A single glutamine sits among the leucines and aromatic rings of a largely helical patch on our target, a cell wall hydrolase SleB domain-containing protein. Its amide can both give and accept hydrogen bonds, and the starting nanobody met it with two loops. All structures and outcomes here were computed rather than measured, so read every effect on binding as a prediction.

The target: MSFLVCWLALTLNIYTEAGGEGTKGMELIADTVVTRVHNKKYPNDICKVVLQPNQFNWTKRLKSKDFNGLLRYQEKVFAERKFGDKERHAYFQAAQIAYKVMKPGYTPKYRYIHFYSGSDKPYWAKGKRAYKYGNHYFLRE

The starting nanobody: QLQLVESGGGLVQAGGSMRLSCAASRNVNLPRMGWHRQAPGKQRELVAKISGARINYADSVKGRFTISRDNTKNTVYLQMNSLKVEDTAVYYCAARPLIMPDLYWGQGTQVTVSS

A model of the two together, with the target as the first chain:
């Protein structure tokens, strides 16, 4: 996938996962993707990490995991809510963060590899330490 | 700054044809480009749009109008055939950059269809 397509995919991922969490919450999500890219268990490509089956729930809503599917989903994101000043601001922050972490040589500030949200701990998180930020729990392993 | 420049409008007799063009002033990715129109005293309405590979038309122009684009030039065209007096309007080019949620507009070009 081209840089621009990957930028869109990562922007949508950051926004849908953490758009309500402020800048640090969005950076934590973005850095999780980058940390995965550098891990041998994951694809070495941001787009492939974002679009991995069963990793980010919003991707289940894609009609296709390609440029046209991402455009269609973006239109839904913009249409499903009143896209007011707060939503627009969070989206622009997500796009800026996505662009930053996609630059060659970027080193993640936060090196978590998994996260979950809500009160129900997933089975793979049991017995592991988590860093809580906002509505997310981040794990190194 | 992104600017959209329409051309090709003018006066045409009913039953005739006309082609509109719209070029973007910057070499940016514009996966969504299209045409809207506004007749006097009416609200601006969608005529045709391209979004990636998808094309949509207003019901009132289906079969008569064709939208196309030159992906290498960020240029969109509207071929208008079998024109009717009701097609008289100012036609506006519109585009949305890949990431940004905002729709950008051209200045408009007048199309007048005489009976």
């Amino acid at each position: 996938m081209s840089f621009l397509v990957c930028w869109l995919a990562l922007t949508l991922n950051i926004y849908t996962e953490a758009g309500g969490e402020g800048t640090k919450g969005m950076e934590l999500i973005a850095d999780t993707v980058v940390t995965r890219v550098h891990n041998k268990k994951y694809p070495n490509d941001i787009c492939k990490v974002v679009l991995q089956p069963n990793q980010f729930n919003w991707t289940k809503r894609l009609k296709s995991k390609d440029f046209n599917g991402l455009l269609r989903y973006q239109e839904k994101v913009f249409a499903e809510r009143k896209f007011g000043d707060k939503e627009r601001h969070a989206y622009f922050q997500a796009a800026q963060i996505a662009y930053k972490v996609m630059k060659p040589g970027y080193t993640p500030k936060y090196r978590y590899i998994h996260f979950y949200s809500g009160s129900d701990k997933p089975y793979w998180a049991k017995g592991k330490r988590a860093y809580k930020y906002g509505n997310h729990y981040f794990l190194r392993e | 700054q992104l600017q959209l420049v329409e051309s090709g409008g003018g006066l045409v007799q009913a039953g005739g044809s006309m082609r509109l063009s719209c070029a973007a002033s910057r070499n940016v990715n514009l996966p969504r480009m299209g045409w809207h129109r506004q007749a006097p005293g009416k609200q601006r309405e969608l005529v045709a749009k391209i979004s990636g590979a998808r094309i949509n038309y207003a019901d009132s122009v289906k079969g008569r109008f064709t939208i196309s684009r030159d992906n290498t030039k960020n240029t969109v065209y509207l071929q208008m055939n079998s024109l009717k007096v009701e097609d008289t309007a100012v036609y506006y080019c519109a585009a949305r950059p890949l990431i940004m949620p905002d729709l950008y507009w051209g200045q408009g070009t007048q199309v007048t269809v005489s009976s």

Numbering runs sequentially along each chain, with no antibody scheme applied. That glutamine is the target's Gln74, and the binder reached it from CDR1 and CDR3. CDR3 also lay across the target's Leu4, Trp7, Leu8 and Phe78, while CDR2 faced its Asn68, Arg72 and Glu75. Each variant was built on the current lead, initially this nanobody, and compared with it.

The first variant combined G52I and R54Y in CDR2. The binder's Gly52 had grazed the target's Asn68 and Leu71, while Arg54 lay against the target's Arg72 and formed a salt bridge with Glu75. What the pair did, basically, was reduce predicted binding. No reliable pose emerged to explain the loss, and both mutations were dropped.

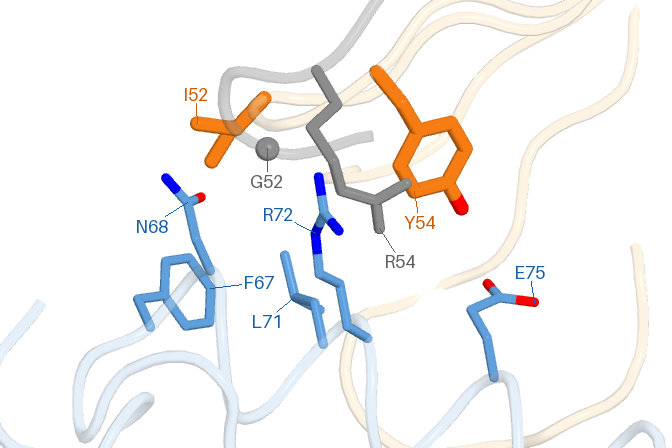
R54Y and G52I near the target's Asn68, Leu71, Arg72 and Glu75, with old side chains in gray, new ones in orange and target residues in blue. Throughout, dashed lines are the polar contacts of just the one model drawn; the text goes by what most predictions agree on, which may be fewer bonds.

L98T changed a CDR3 leucine that rested on the target's Leu4 and Phe67 and hydrogen-bonded to Gln74 through its backbone. When it was modeled, the complex was strongly destabilized. The variant could not be placed with confidence, but a short, polar threonine is probably a poor substitute on so greasy a surface.

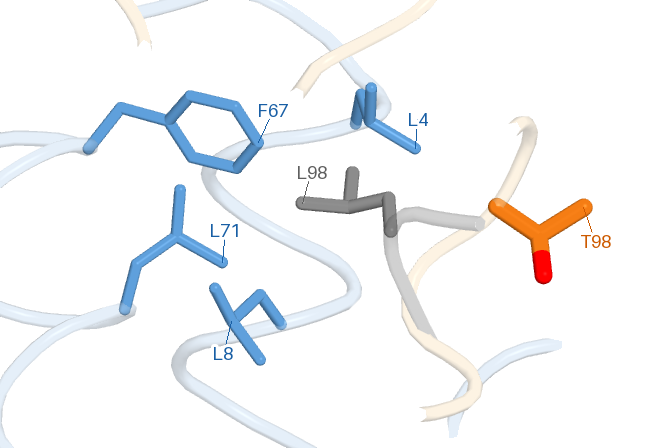
L98T beside the target's Leu4, Leu8, Phe67 and Leu71.

R54D reversed the charge of the binder arginine that paired with the target's Glu75 while sitting close to its Arg72. It was evaluated for its predicted effect on binding, and the call was favorable, making this the current lead. Asp54 formed a salt bridge with the target's Arg72. Turning repulsion into attraction apparently outweighed losing both the Glu75 pairing and a hydrogen bond from the binder's Ile99 backbone to the target's Tyr91.

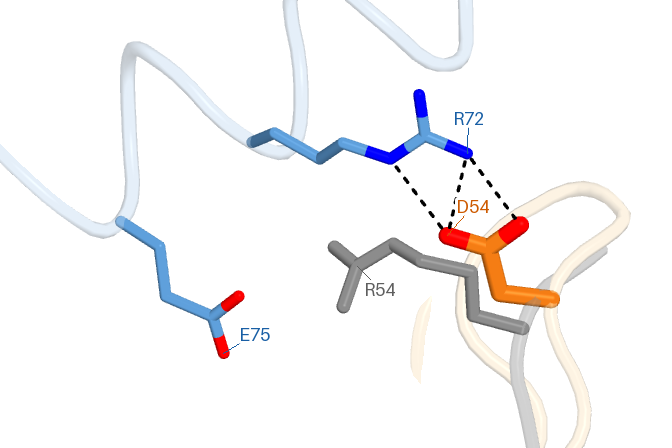
R54D with the target's Arg72 and Glu75.

A53D and I99G came together. The binder's Ala53 had a backbone hydrogen bond to the target's Asn68, and Ile99 nestled against the target's Trp7, Leu8 and Tyr91. Their net effect was weaker predicted binding. Asp53 added contacts with Asn68, but Gly99 only skimmed the surface, and the binder's Leu98 lost its bond to the target's Gln74. Removing the isoleucine's hydrophobic bulk was the likely cost, though it was not tested alone.

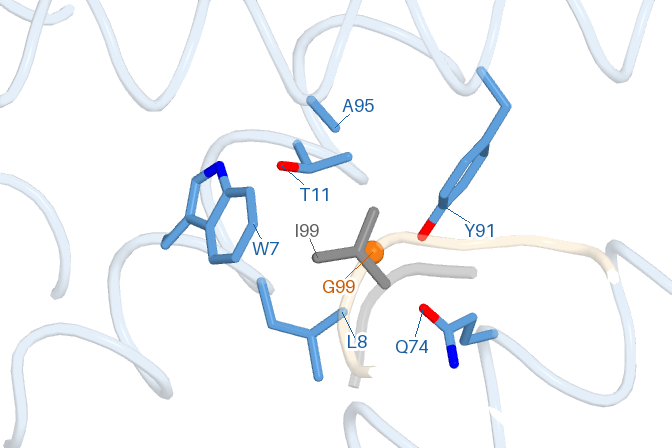
I99G among the target's Trp7, Leu8, Gln74 and Tyr91.

G52I then appeared by itself, replacing the binder glycine that brushed the target's Asn68 and Leu71. Once modeled, the complex was less stable. Ile52 packed against the target's Phe67 and Asn68, but the binder's Ala53 lost its backbone bond to Asn68, and its Pro31 came off Phe67. The added bulk seems to have disturbed its neighbors, and glycine stayed.

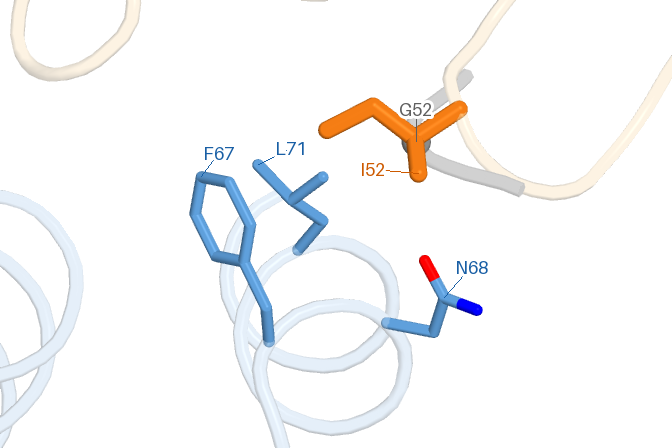
G52I next to the target's Phe67, Asn68 and Leu71.

R96S and I99L altered two CDR3 residues: Arg96, which leaned on the target's Phe78, and Ile99, which touched its Trp7, Leu8 and Tyr91. The computed verdict on binding was roughly neutral, and the current lead stayed. Ser96 made no lasting contact, and Leu99 kept only Trp7. The contacts do not explain why these losses cost so little.

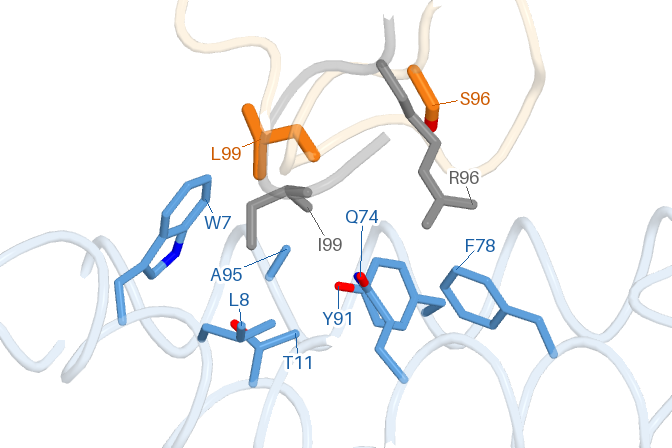
I99L and R96S with the target's Trp7, Leu8, Phe78 and Tyr91.

I99V shortened the same binder isoleucine, while D102W replaced a CDR3 aspartate salt-bridged to the target's Arg88. What they did was lower predicted binding. Val99 held Trp7 but let go of Leu8 and Tyr91 on the target, and Trp102 lay against Arg88 with no charge to offer it. Either change could have been responsible.

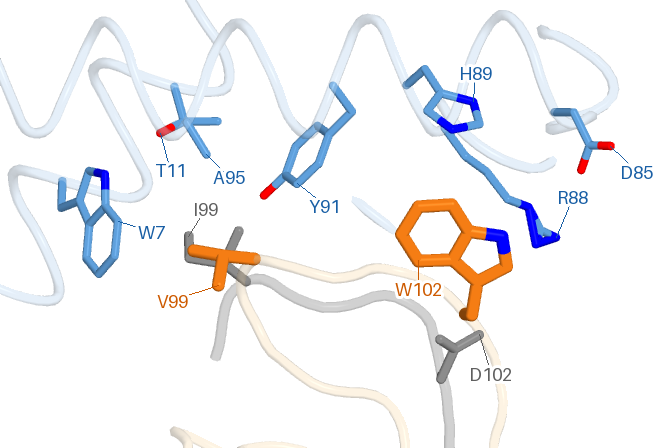
I99V and D102W near the target's Trp7, Arg88 and Tyr91.

In CDR2, S51F and A53N replaced a serine that by now scarcely reached the target's Asn68 and Leu71, and the alanine whose backbone bonded to Asn68. When they were modeled, the complex was stabilized, and both joined the current lead. Phe51 spread over the target's Leu71, Arg72 and Glu75 and made a backbone bond to Asn68. The binder's Asn53 preserved the existing bond to Asn68, and its Asp54 gained one. A ring covering the leucine and the carbon stems of charged residues is a plausible explanation, but neither mutation was isolated.

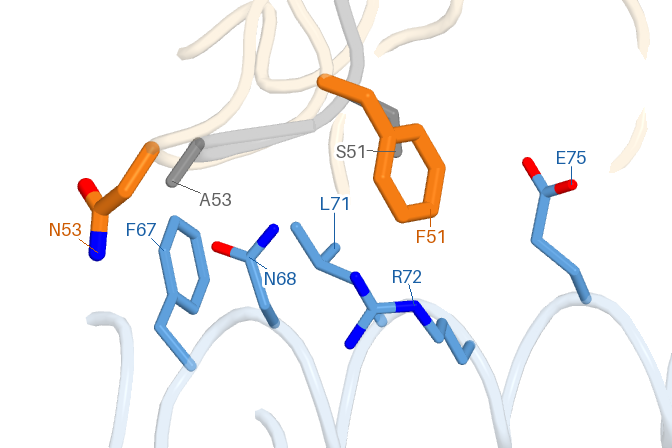
S51F and A53N beside the target's Asn68, Leu71, Arg72 and Glu75.

R96Y and P101F put two aromatic rings into CDR3. Arg96 now paired with the target's Glu75, and Pro101 sat against its Phe78, Phe83 and Arg88. Evaluated for predicted binding, the variant was strongly unfavorable. It gave no trustworthy pose, so one can only suspect that losing proline's constraint or adding so much bulk upset the loop.

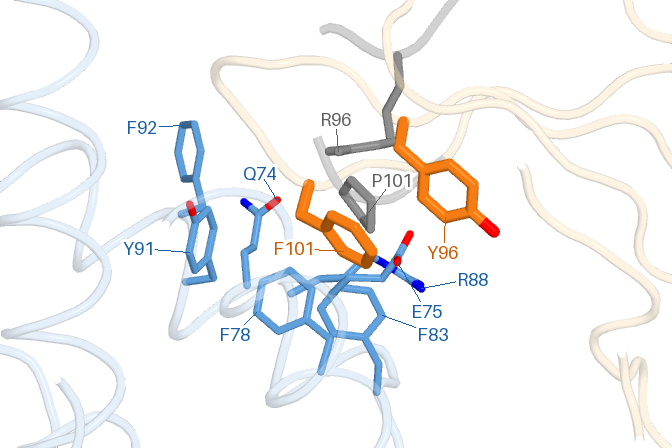
P101F and R96Y with the target's Glu75, Phe78, Phe83 and Arg88.

N53M and P101G replaced the binder asparagine whose backbone bonded to the target's Asn68, along with that same proline. Basically, they cut predicted binding sharply. Again the pose was uncertain. Glycine would remove both the packing and the stiffness of proline, although methionine may have contributed.

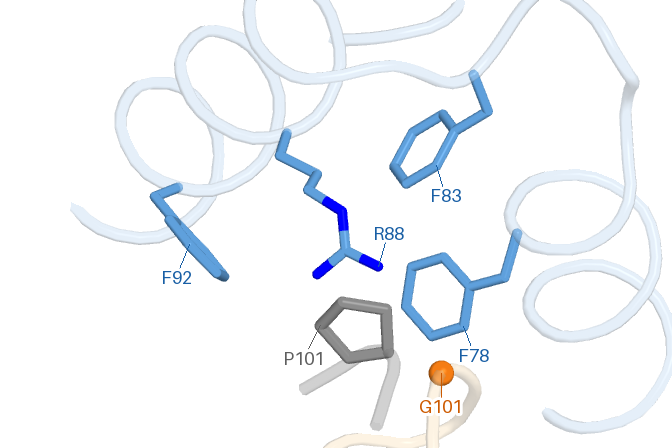
P101G, laid onto the current lead's pose, near the target's Phe78, Phe83, Arg88 and Phe92.

L98F enlarged the binder leucine that now fitted against the target's Leu4, Trp7 and Leu8. In the model, the complex was greatly destabilized. There were no dependable contacts to inspect, but the result suggests that being hydrophobic was not enough: a flat ring fills space differently from a branched chain.

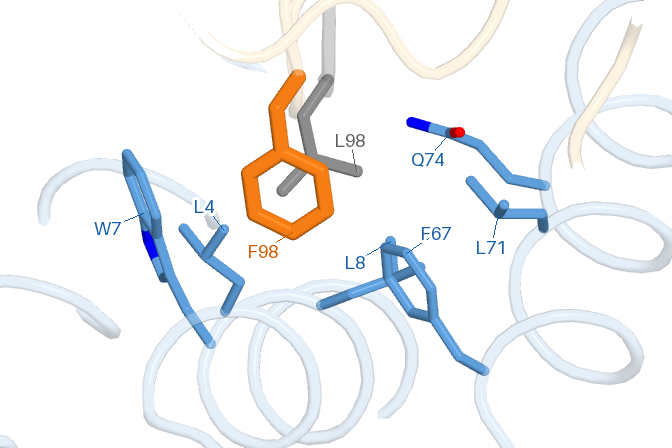
L98F among the target's Leu4, Trp7, Leu8 and Phe67.

L98W placed a still larger ring at that position, facing the same target residues. The call on predicted binding was heavily unfavorable, and no convincing pose was found. With threonine, phenylalanine and tryptophan all far behind, this spot appeared to need leucine's size and shape.

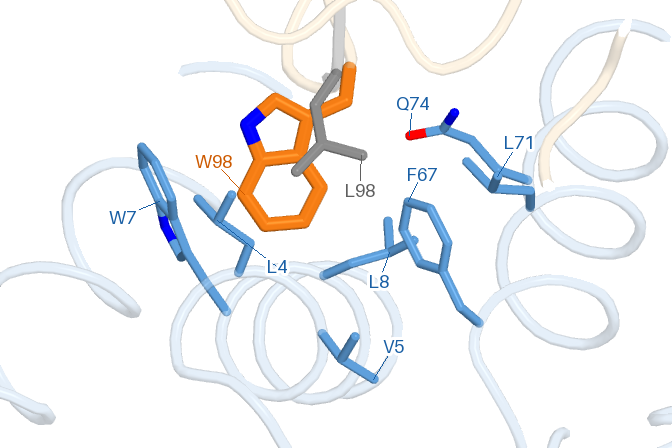
L98W among the target's Leu4, Val5, Trp7, Leu8 and Phe67.

N53G came with I99V. The binder's Asn53 bonded to the target's Asn68 through its backbone, and Ile99 now touched the target's Trp7, Leu8, Thr11, Tyr91 and Ala95. What this pair did was reduce predicted binding severely. Gly53 kept its bond, but the binder's Phe51 and Asp54 lost theirs to Asn68, and Val99 fell short of Tyr91. A looser CDR2 and thinner CDR3 packing may both have mattered.

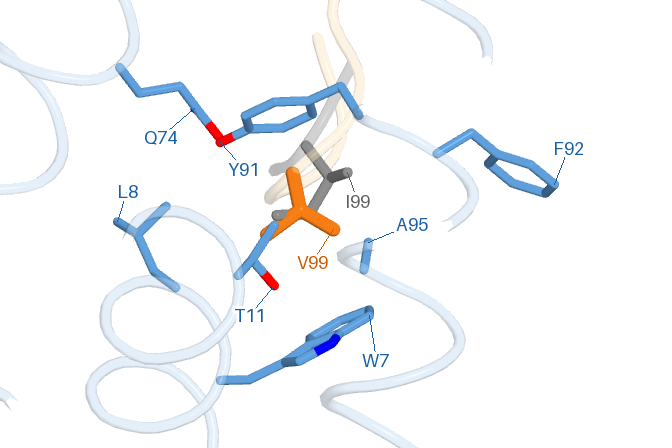
I99V with the target's Trp7, Leu8, Thr11, Tyr91 and Ala95.

N53G was also paired with P101Y, at the binder proline resting on the target's Phe78, Phe83 and Arg88. When these were modeled, the complex lost stability. Tyr101 kept both phenylalanines but not Arg88. Gly53 still bonded to the target's Asn68, while the binder's Phe51 again lost that bond, hinting that glycine loosened CDR2. New polar contacts from the binder's Arg32 and Leu98 evidently did not compensate.

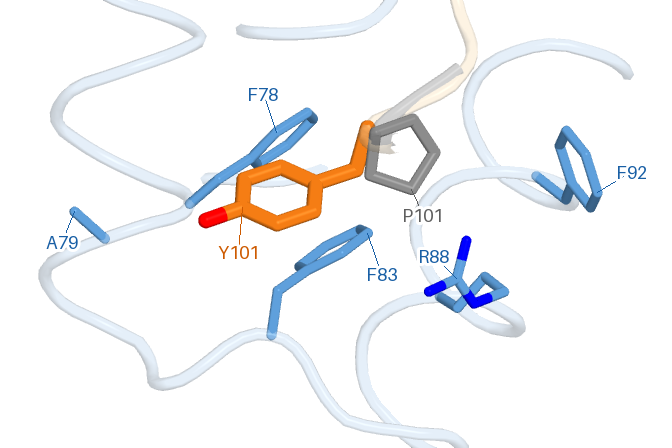
P101Y beside the target's Phe78, Phe83 and Arg88.

R96K exchanged one positive side chain for another where the binder formed a salt bridge with the target's Glu75. Its effect on binding was computed, and the call was about neutral. Lys96 made the same bridge, consistent with a fairly tolerant position, and the current lead kept its arginine.

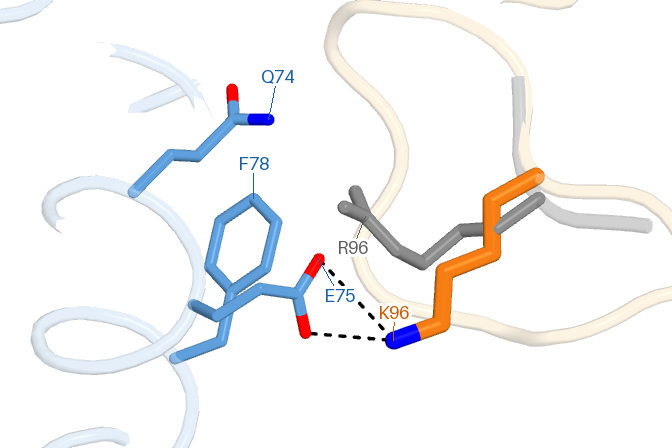
R96K near the target's Gln74, Glu75 and Phe78.

P97E changed a CDR3 proline that had no persistent contact with the target. What it did was boost predicted binding, and the variant became the current lead. Glu97 made no steady contact either. However, the binder's Arg32 gained a hydrogen bond to the target's Gln74 and a salt bridge with Glu75, and the binder's Leu98 regained its backbone bond to Gln74, while some CDR3 packing was lost. The benefit was probably indirect, perhaps from letting the loop settle differently.

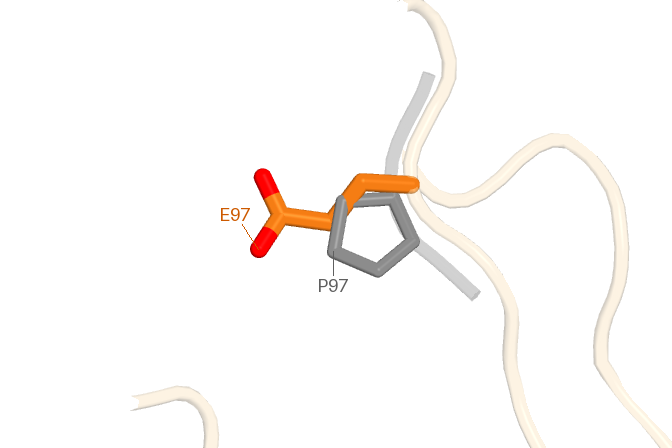
P97E in the binder, with no target residue close enough to be drawn.

D102Y replaced the binder aspartate paired with the target's Arg88. When it was modeled, the complex was markedly destabilized. Tyr102 hardly reached Arg88, and the binder's Arg32 lost its bond to the target's Gln74. Extra packing elsewhere did not rescue the variant, which suggests that the charge pair mattered and fits the earlier result involving tryptophan.

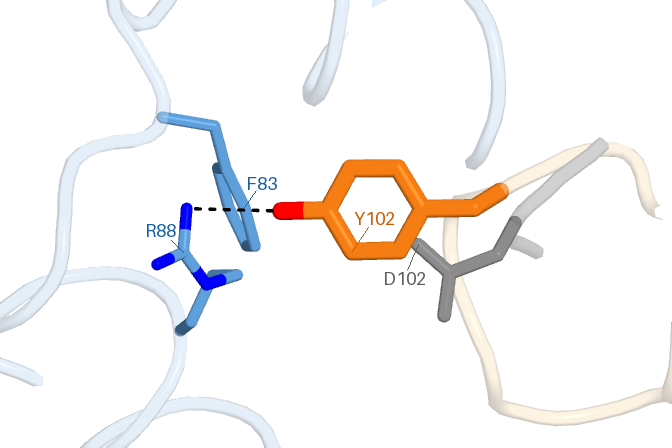
D102Y with the target's Phe83 and Arg88.

R32Y changed the CDR1 arginine that engaged the target's Gln74 and Glu75. It was assessed for predicted binding, and the verdict was strongly unfavorable. Tyr32 found no stable partner, and the binder's Leu98 and Ile99 both lost their backbone bonds to Gln74. Arginine may have helped organize that whole polar cluster, in addition to supplying a charge.

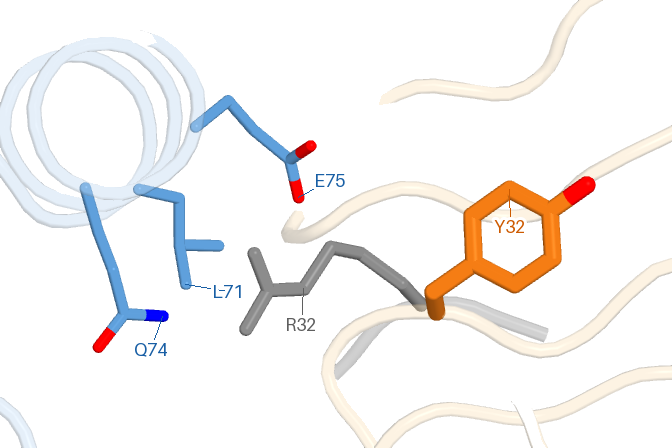
R32Y beside the target's Leu71, Gln74 and Glu75.

The best design overall carried S51F, A53N, R54D and P97E. It was predicted to bind far better than the starting nanobody, with a confidently modeled interface.

Its sequence: QLQLVESGGGLVQAGGSMRLSCAASRNVNLPRMGWHRQAPGKQRELVAKIFGNDINYADSVKGRFTISRDNTKNTVYLQMNSLKVEDTAVYYCAARELIMPDLYWGQGTQVTVSS

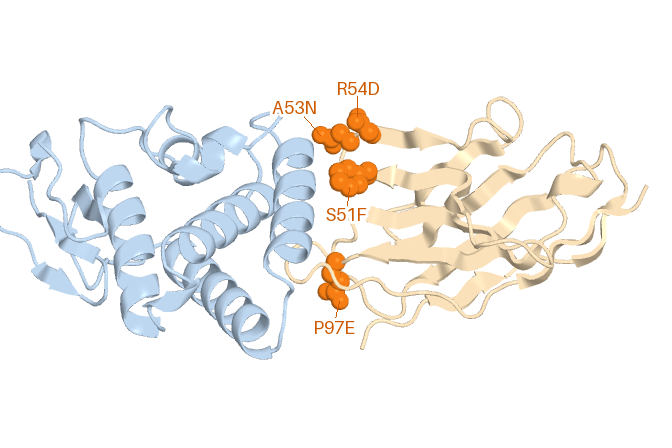
The final complex, with the target in pale blue, the binder in pale orange and the side chains of S51F, A53N, R54D and P97E as orange spheres.

So what did this target want from a binder? The predictions favored branched hydrophobic side chains in CDR3, with Leu98 against the target's Leu4, Leu8 and Phe67, and Ile99 against its Trp7 and Leu8. Leucine was tolerated at binder position 99 in one paired variant, whereas every variant with valine or glycine there fell behind. Alongside them, the binder's Met100 covered the target's Arg88, Tyr91 and Phe92, and its Pro101 met the target's Phe78.

Around that core, the predictions favored complementary charges: binder Arg32 for target Glu75, binder Asp54 for target Arg72, and binder Asp102 for target Arg88. The target's Gln74 was held by Arg32 and the CDR3 backbone, apparently helped by glutamate in place of proline at binder position 97. CDR2 did best with Phe51 and Asn53 together and a glycine between them.

On the binder, the models argued against a ring or a small polar residue at position 98, bulk at 52, a positive charge at 54, and aromatic replacements for the charges at 32 and 102. They also suggested leaving Pro101 in place, although it was only ever changed alongside another residue.